Q: What surface does this minibinder cover on its target?

A: It covers a largely hydrophobic stretch of helices and loops on a GntR family transcriptional regulator from Oscillospiraceae. All structures and binding effects here are computed, not measured.

Q: The target sequence is: MLTIDLQSRQPIYEQLIYRMSELVALGALAPGEQLPSVRALARDLGINPNTVQKAYQELERRGVICSVAGKGSFIAGGDSAGETLRMRSLEKIRDALESGRRAGVSRAQALETVEYVYKEANV

The 88-residue starting binder is: MSEEEKKEKARLVLNVLMEILDTLLDEFEAKPPKFRSKKELDELMGFAIFGMILVFILYKGYGFLSDEEAERYTKILRNYFQQLKAAQ

The predicted pose of the binder on its target:
Amino acid sequence: MLTIDLQSRQPIYEQLIYRMSELVALGALAPGEQLPSVRALARDLGINPNTVQKAYQELERRGVICSVAGKGSFIAGGDSAGETLRMRSLEKIRDALESGRRAGVSRAQALETVEYVYKEANV
Amino acid sequence: MSEEEKKEKARLVLNVLMEILDTLLDEFEAKPPKFRSKKELDELMGFAIFGMILVFILYKGYGFLSDEEAERYTKILRNYFQQLKAAQ
């Protein structure tokens, strides 16, 4: 079950972007799938097209979608979404290692933990 | 990943997003108007737009949502936008 910390909006927004990127990376949202046009979506929602445009720009900045001149916006290729997921995962691993190092975890202990995790996953 | 597993994960994300939006909108509306920021409003609208994109793709692209489900999610999201518009 997905859990979200509702007391901080930055983590919640980042969690939503992460979940969309995860769907693209896992193939649940196919690369090349076309999004609704900015005007059509703004009309359906009853909001200013500039607001939708800003949201599309943010999704594109994060590598979730891409724009193709004269054709619209599309789900980005899996490489961009997969790269974002991998980079965030590596960042969390780095932070955990730094925290463990400060707590006295040796390099040998950290390496043993890596081996344990990958053996348990049969990889 | 199997097609069924992809469908389940996509539905799970959509349901979590709806729960988040409902909670955040309630919190936003519980504030006196003078404590409601433009930045917070823009973020809430962004979340709702992400939800609508997901509904569109799951329904039109993959056929994971029934006509009734897609209509229900779309109505919920339109209500969120109307409430946000009325709040600012």
């Amino acid at each position: 079950m997905l859990t979200i910390d509702l007391q901080s909006r930055q983590p919640i927004y980042e969690q939503l972007i992460y979940r969309m990127s995860e769907l693209v990376a896992l193939g649940a949202l196919a690369p090349g799938e076309q999004l609704p046009s900015v005007r059509a979506l703004a009309r359906d929602l009853g909001i200013n097209p500039n607001t939708v445009q800003k949201a599309y720009q943010e999704l594109e900045r994060r590598g979730v979608i891409c724009s193709v001149a004269g054709k619209g916006s599309f789900i980005a290729g899996g490489d961009s979404a997969g790269e974002t997921l991998r980079m965030r995962s590596l960042e969390k691993i780095r932070d955990a290692l730094e925290s463990g190092r400060r707590a006295g975890v040796s390099r040998a202990q950290a390496l043993e933990t890596v081996e344990y995790v990958y053996k348990e996953a049969n990889v | 990943m199997s097609e069924e597993e992809k469908k389940e994960k996509a539905r799970l994300v959509l349901n979590v997003l709806m729960e988040i939006l409902d909670t955040l909108l309630d919190e936003f509306e519980a504030k006196p108007p003078k404590f409601r920021s433009k930045k917070e409003l823009d973020e809430l609208m962004g979340f709702a737009i992400f939800g609508m994109i997901l509904v569109f793709i799951l329904y039109k692209g993959y056929g994971f949502l029934s006509d009734e489900e897609a209509e229900r999610y779309t109505k919920i999201l339109r209500n969120y936008f109307q409430q946000l518009k009325a709040a600012q």

Each step is compared with the baseline, the best design so far. Which way does I53H, in the binder's second helix, shift affinity?

A: The starting binder has no reliable pose, so its contacts are unknown. Predicted affinity drops. The variant is not placed reliably either, though histidine may be too polar for this position.

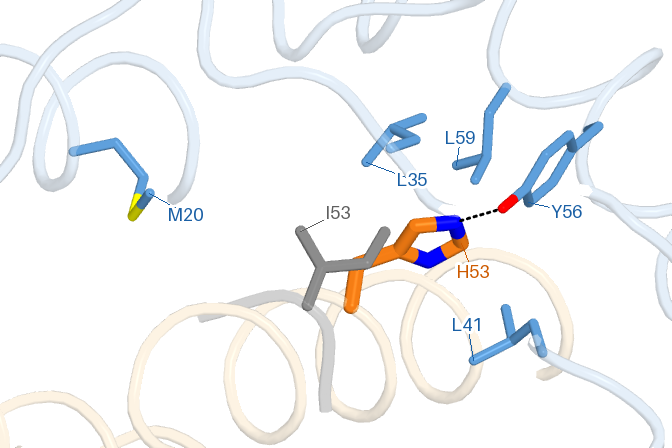
I53H with target M20, L35, L41, Y56 and L59; close-ups show the old side chain gray, the new one orange and target residues blue. Here and below, any dashes link polar atoms that lie close in one sampled model; some don't hold up in repeat predictions, and the text doesn't count them.

Q: Are I20W in helix 1 and F50Y and I53V in helix 2 together harmful or helpful?

A: Harmful, by prediction. Two side chains grow and one shrinks, but the pose stays uncertain and no single substitution can be blamed.

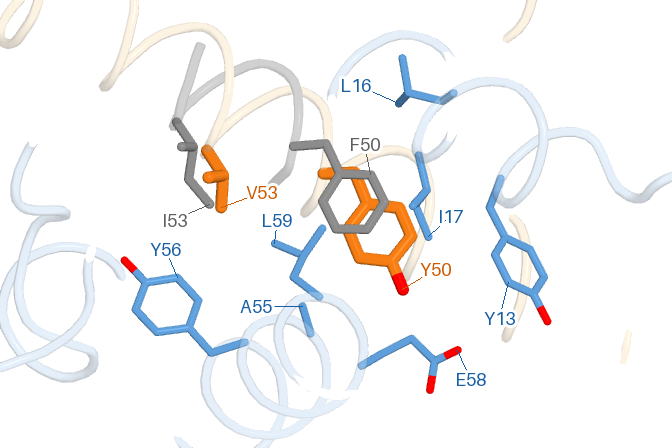
F50Y and I53V with target Y13, L16, Y56 and L59.

Q: Good or bad for binding: I49E, in helix 2?

A: Bad, as modelled. There are no dependable contacts to explain it, although a charge would be costly to bury against a hydrophobic surface.

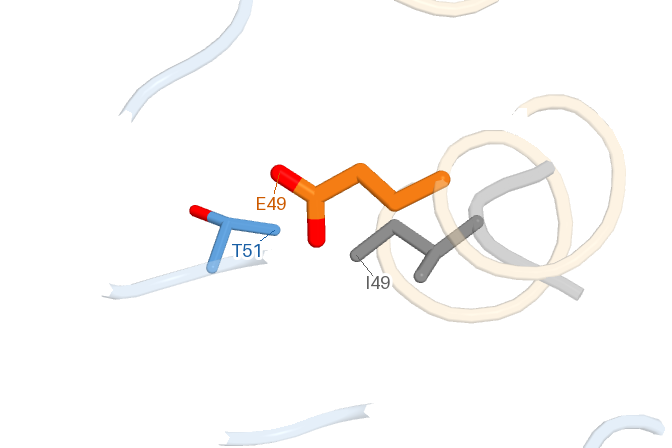
I49E with target T51, the old binder overlaid on the new pose.

Q: Does A10G, in helix 1, reduce the binder's hold?

A: No, the predicted hold is about the same. G10 makes no lasting contact with the target, so the lost methyl group probably matters little.

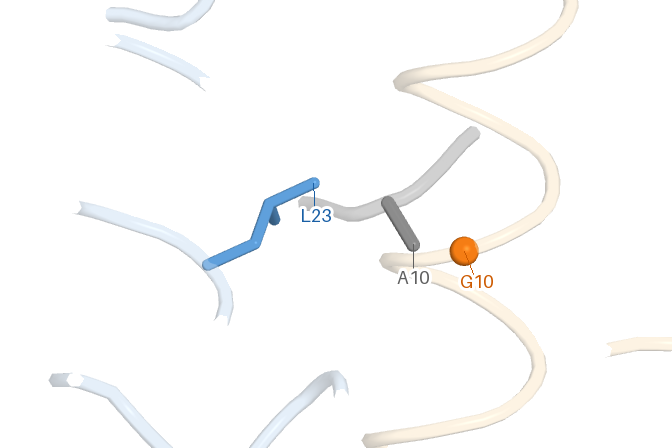
A10G with target L23.

Q: With L12F in helix 1 and I53P and F56L in helix 2, does the binder hold on any differently?

A: Yes, it is expected to lose hold. Proline may disrupt helix 2, but the pose is unresolved and that effect is not isolated.

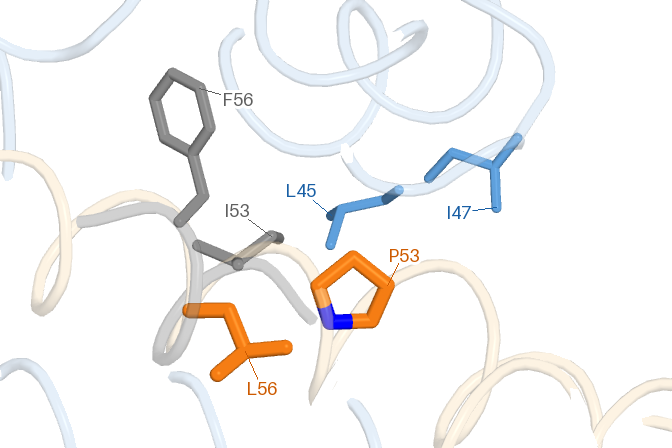
I53P and F56L with target L45 and I47, the old binder overlaid on the new pose.

Q: In which direction does I49L move affinity?

A: Downward, in the prediction. Leucine is about as large and hydrophobic as isoleucine, so shape may matter here, though no trustworthy pose shows how.

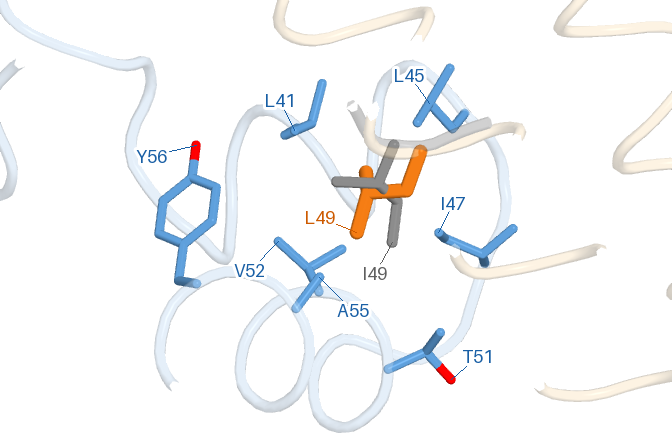
I49L with target T51, V52, A55 and Y56.

Q: Do K6R in helix 1 and F47D and F50I in helix 2 harm or help the complex?

A: Neither; the computed effect is roughly neutral. The pose remains uncertain, so contacts cannot explain why losing two aromatic rings costs so little.

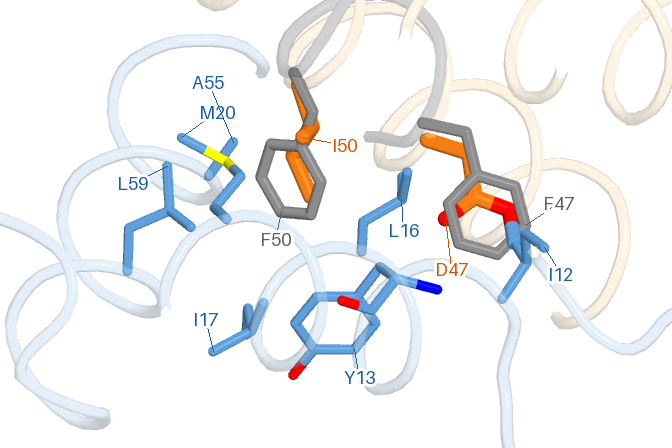
F50I and F47D with target I12, Y13, L16, M20 and L59.

Q: Are I49Q, F50W and L54Y, all in helix 2, good or bad for binding?

A: Bad, by prediction, again without a settled pose. Added polarity and bulk may suit this helix poorly, but the three effects cannot be separated.

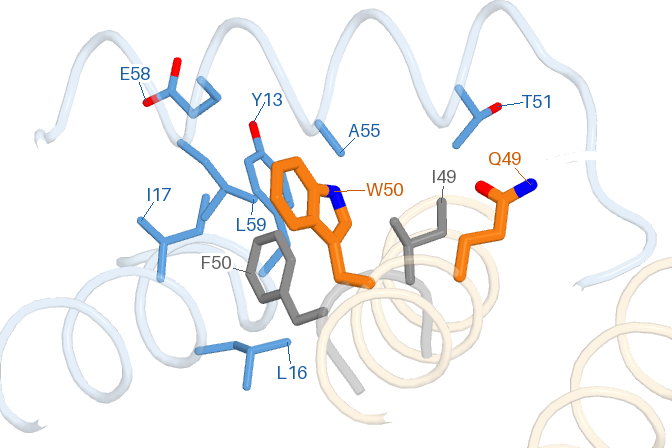
F50W and I49Q with target Y13, L16, T51 and A55, the old binder overlaid on the new pose.

Q: Does F47I alone weaken the hold?

A: No, the modelled hold is essentially unaffected, and the starting design remains the baseline. The new isoleucine rests against target I12 and L16, a reasonable hydrophobic match that brings no clear gain.

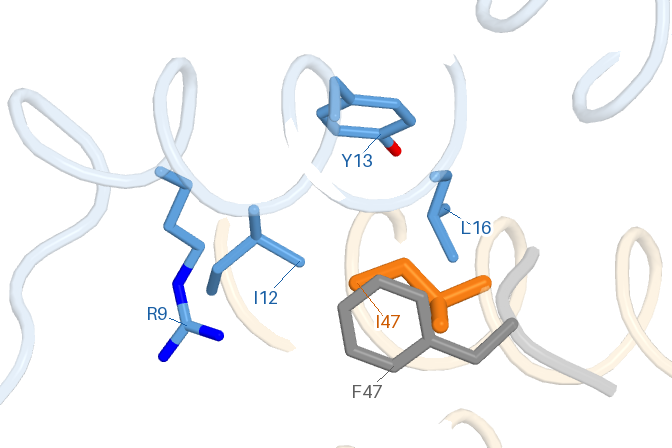
F47I with target R9, I12, Y13 and L16.

Q: If we swap in M52G, in helix 2, does the hold change?

A: Yes, the binder is predicted to hold on better, and this becomes the baseline. G52 only grazes target L41 and L45. Methionine may have crowded these leucines, so that removing it lets the helix settle against the target.

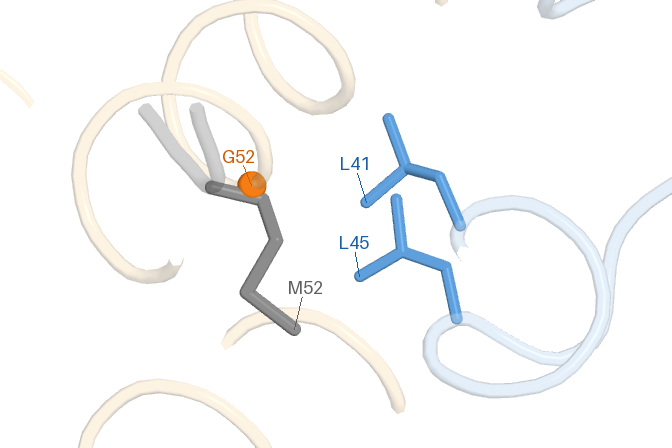
M52G with target L41 and L45.

Q: Which way does K85L, in helix 3, shift affinity?

A: Binder K85 has no persistent target contact in this baseline, and predicted affinity moves in neither direction. Leucine finds no steady partner either, which probably explains the indifference.

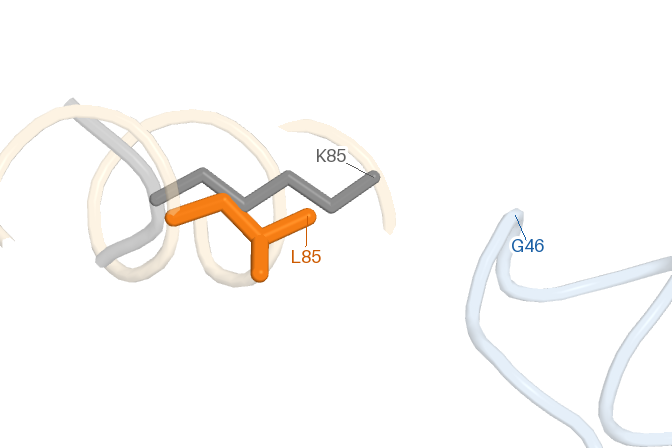
K85L with target G46.

Q: Are E43S and F50H in helix 2, with F81Y in helix 3, harmful or helpful?

A: Binder E43 lies against target P11 and Y13, F50 against target L16, M20 and L59, and F81 against target L45 and I47. The combination is predicted to be very harmful, and the binder can no longer be placed reliably. Polar groups at two hydrophobic contacts are a plausible cause, but losing E43 may contribute too.

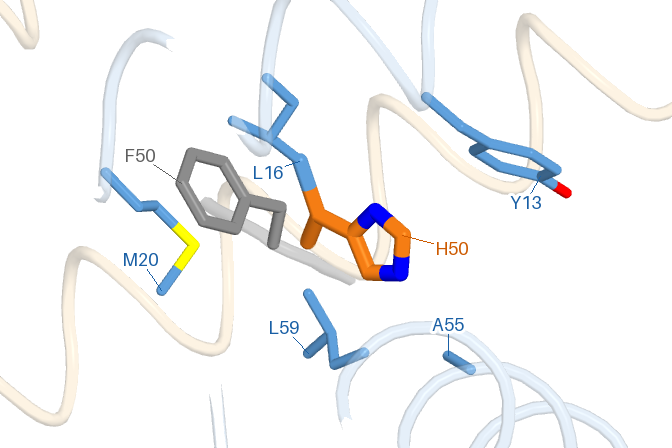
F50H with target Y13, L16, M20, A55 and L59.

Q: Good or bad for binding: I57Y, in helix 2?

A: Binder I57 sits against target E33 and I75. The computed result is very bad, with no dependable pose left. Tyrosine's ring is probably too large for a space that fits isoleucine.

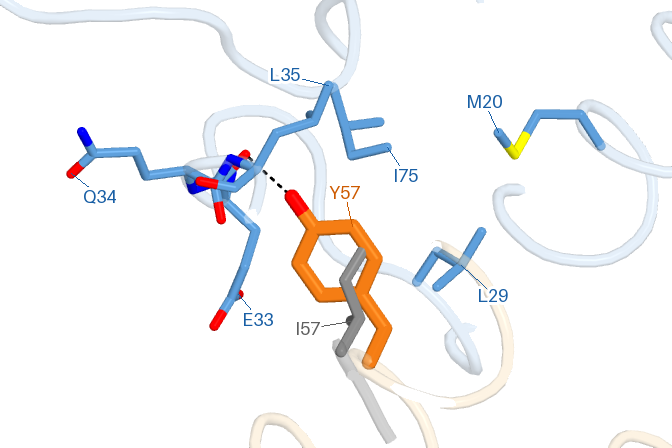
I57Y with target L29, E33, L35 and I75.

Q: Do K9A, I20V and T23I, all in helix 1, reduce the hold?

A: Binder K9 has no stable partner, I20 touches target I4 and L6, and T23 just brushes that L6. The predicted hold is about the same. A9 grazes target L23, V20 keeps only target L6, and I23 has no lasting contact, while binder L12 picks up target M1. These small gains and losses may cancel.

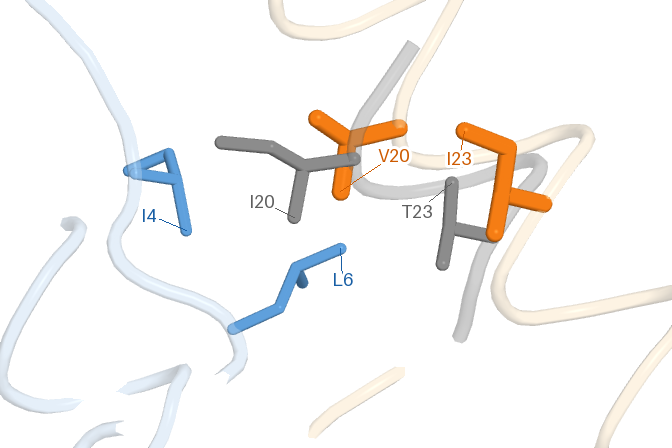
I20V and T23I with target I4 and L6.

Q: If we swap in F81A, does the binder hold on any differently?

A: Binder F81 leans on target L45 and I47. With alanine, the binder is predicted to hold on far better, so F81A joins M52G in the baseline.

A81 keeps only target I47, but contacts appear elsewhere: binder V16 meets target I4, binder M45 meets target I47, and binder D42 forms a salt bridge with target K54. The ring may have propped the surfaces apart, so a smaller side chain could improve the fit across the interface.

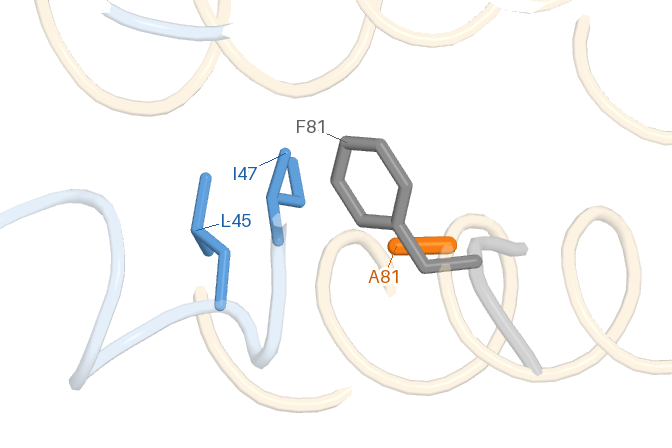
F81A with target L45 and I47.

Q: On this baseline, which way does K85L shift affinity?

A: Binder K85 now makes a hydrogen bond to the backbone of target G46. Even so, predicted affinity is about unchanged, and the substitution is not kept. Leucine trades that bond for contact with target I47. Binder K6 loses target G27 and A28, binder K9 moves onto them from target L2, and binder L12 gains target A28. It looks like an even exchange.

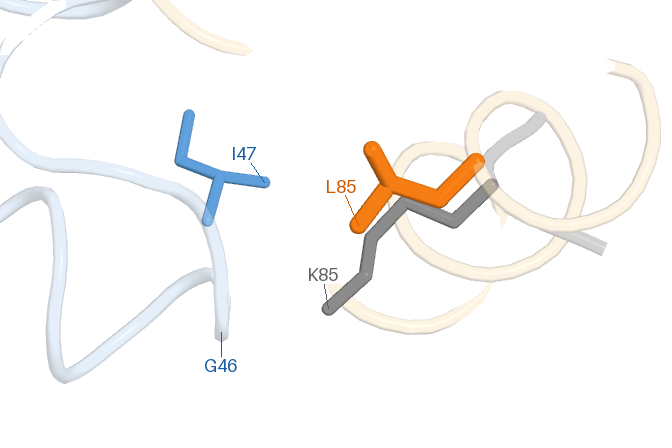
K85L with target G46 and I47.

Q: Are F47I, I49V and F56Y, together in helix 2, harmful or helpful?

A: Binder F47 touches target I12, Y13 and L16; binder I49 touches target T51, V52, A55 and Y56; and binder F56 touches target L35 and P36. The set is predicted to be helpful and becomes the baseline.

The new residues keep those partners, except that V49 gives up target T51. Binder V13 gains target R19, while binder I20 loses target I4. Valine may ease a tight fit while keeping the branching near the backbone that leucine, glutamate and glutamine lack. Still, none of the three can take the credit alone, and F47I was neutral on the starting design.

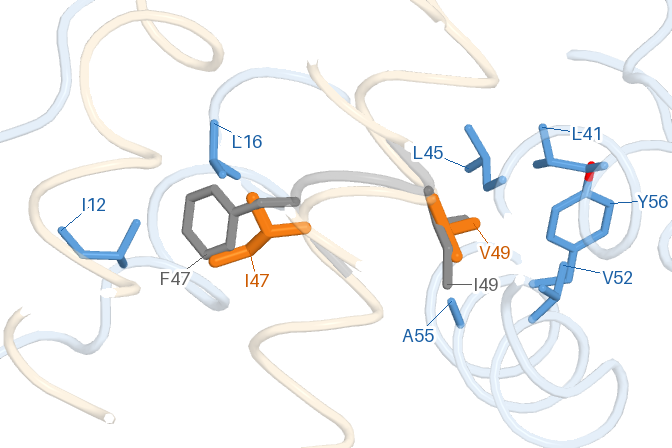
I49V and F47I with target I12, L16, V52, A55 and Y56.

Q: Which design ranks best overall?

A: The one carrying F47I, I49V, M52G, F56Y and F81A. It has a confidently modelled interface and is predicted to bind far better than the start. Its sequence is: MSEEEKKEKARLVLNVLMEILDTLLDEFEAKPPKFRSKKELDELMGIAVFGGILVYILYKGYGFLSDEEAERYTKILRNYAQQLKAAQ

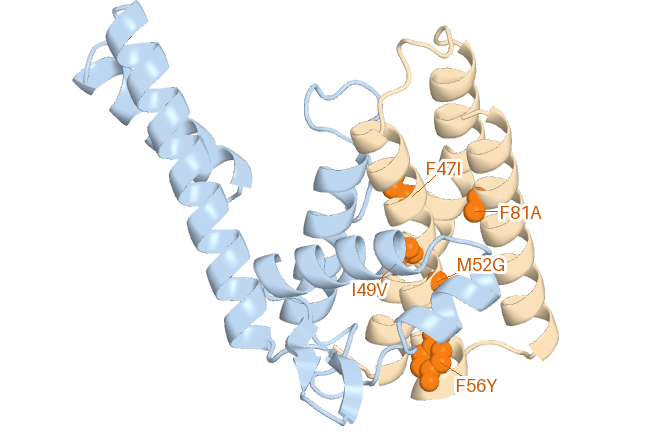
The whole final complex, with the target pale blue, the binder pale orange and side chains that differ from the start as orange spheres.

Q: What does this target want from a binder?

A: The predictions favor a hydrophobic face on helix 2. Binder I47 and F50 cover the patch around target Y13 and L16, while a compact V49 meets target V52, A55 and Y56. Aliphatic side chains at binder 53, 54 and 57 cover target M20, L29, L35 and I75, and an aromatic ring at binder 56 lies on target L35 and P36.

Helix 1 adds hydrophobic support through V13, V16, L17 and L24. Polar links complete the interface: binder D42 pairs with target K54, binder Y62 hydrogen-bonds to the backbone of target A28 and A30, and binder R78 to that of target D44.

The clearest predicted gains come from very small residues at binder 52 and 81, facing target L41, L45 and I47. The predictions disfavor bulk at those two positions, tyrosine at binder 57, histidine at 53, and glutamate or leucine at 49.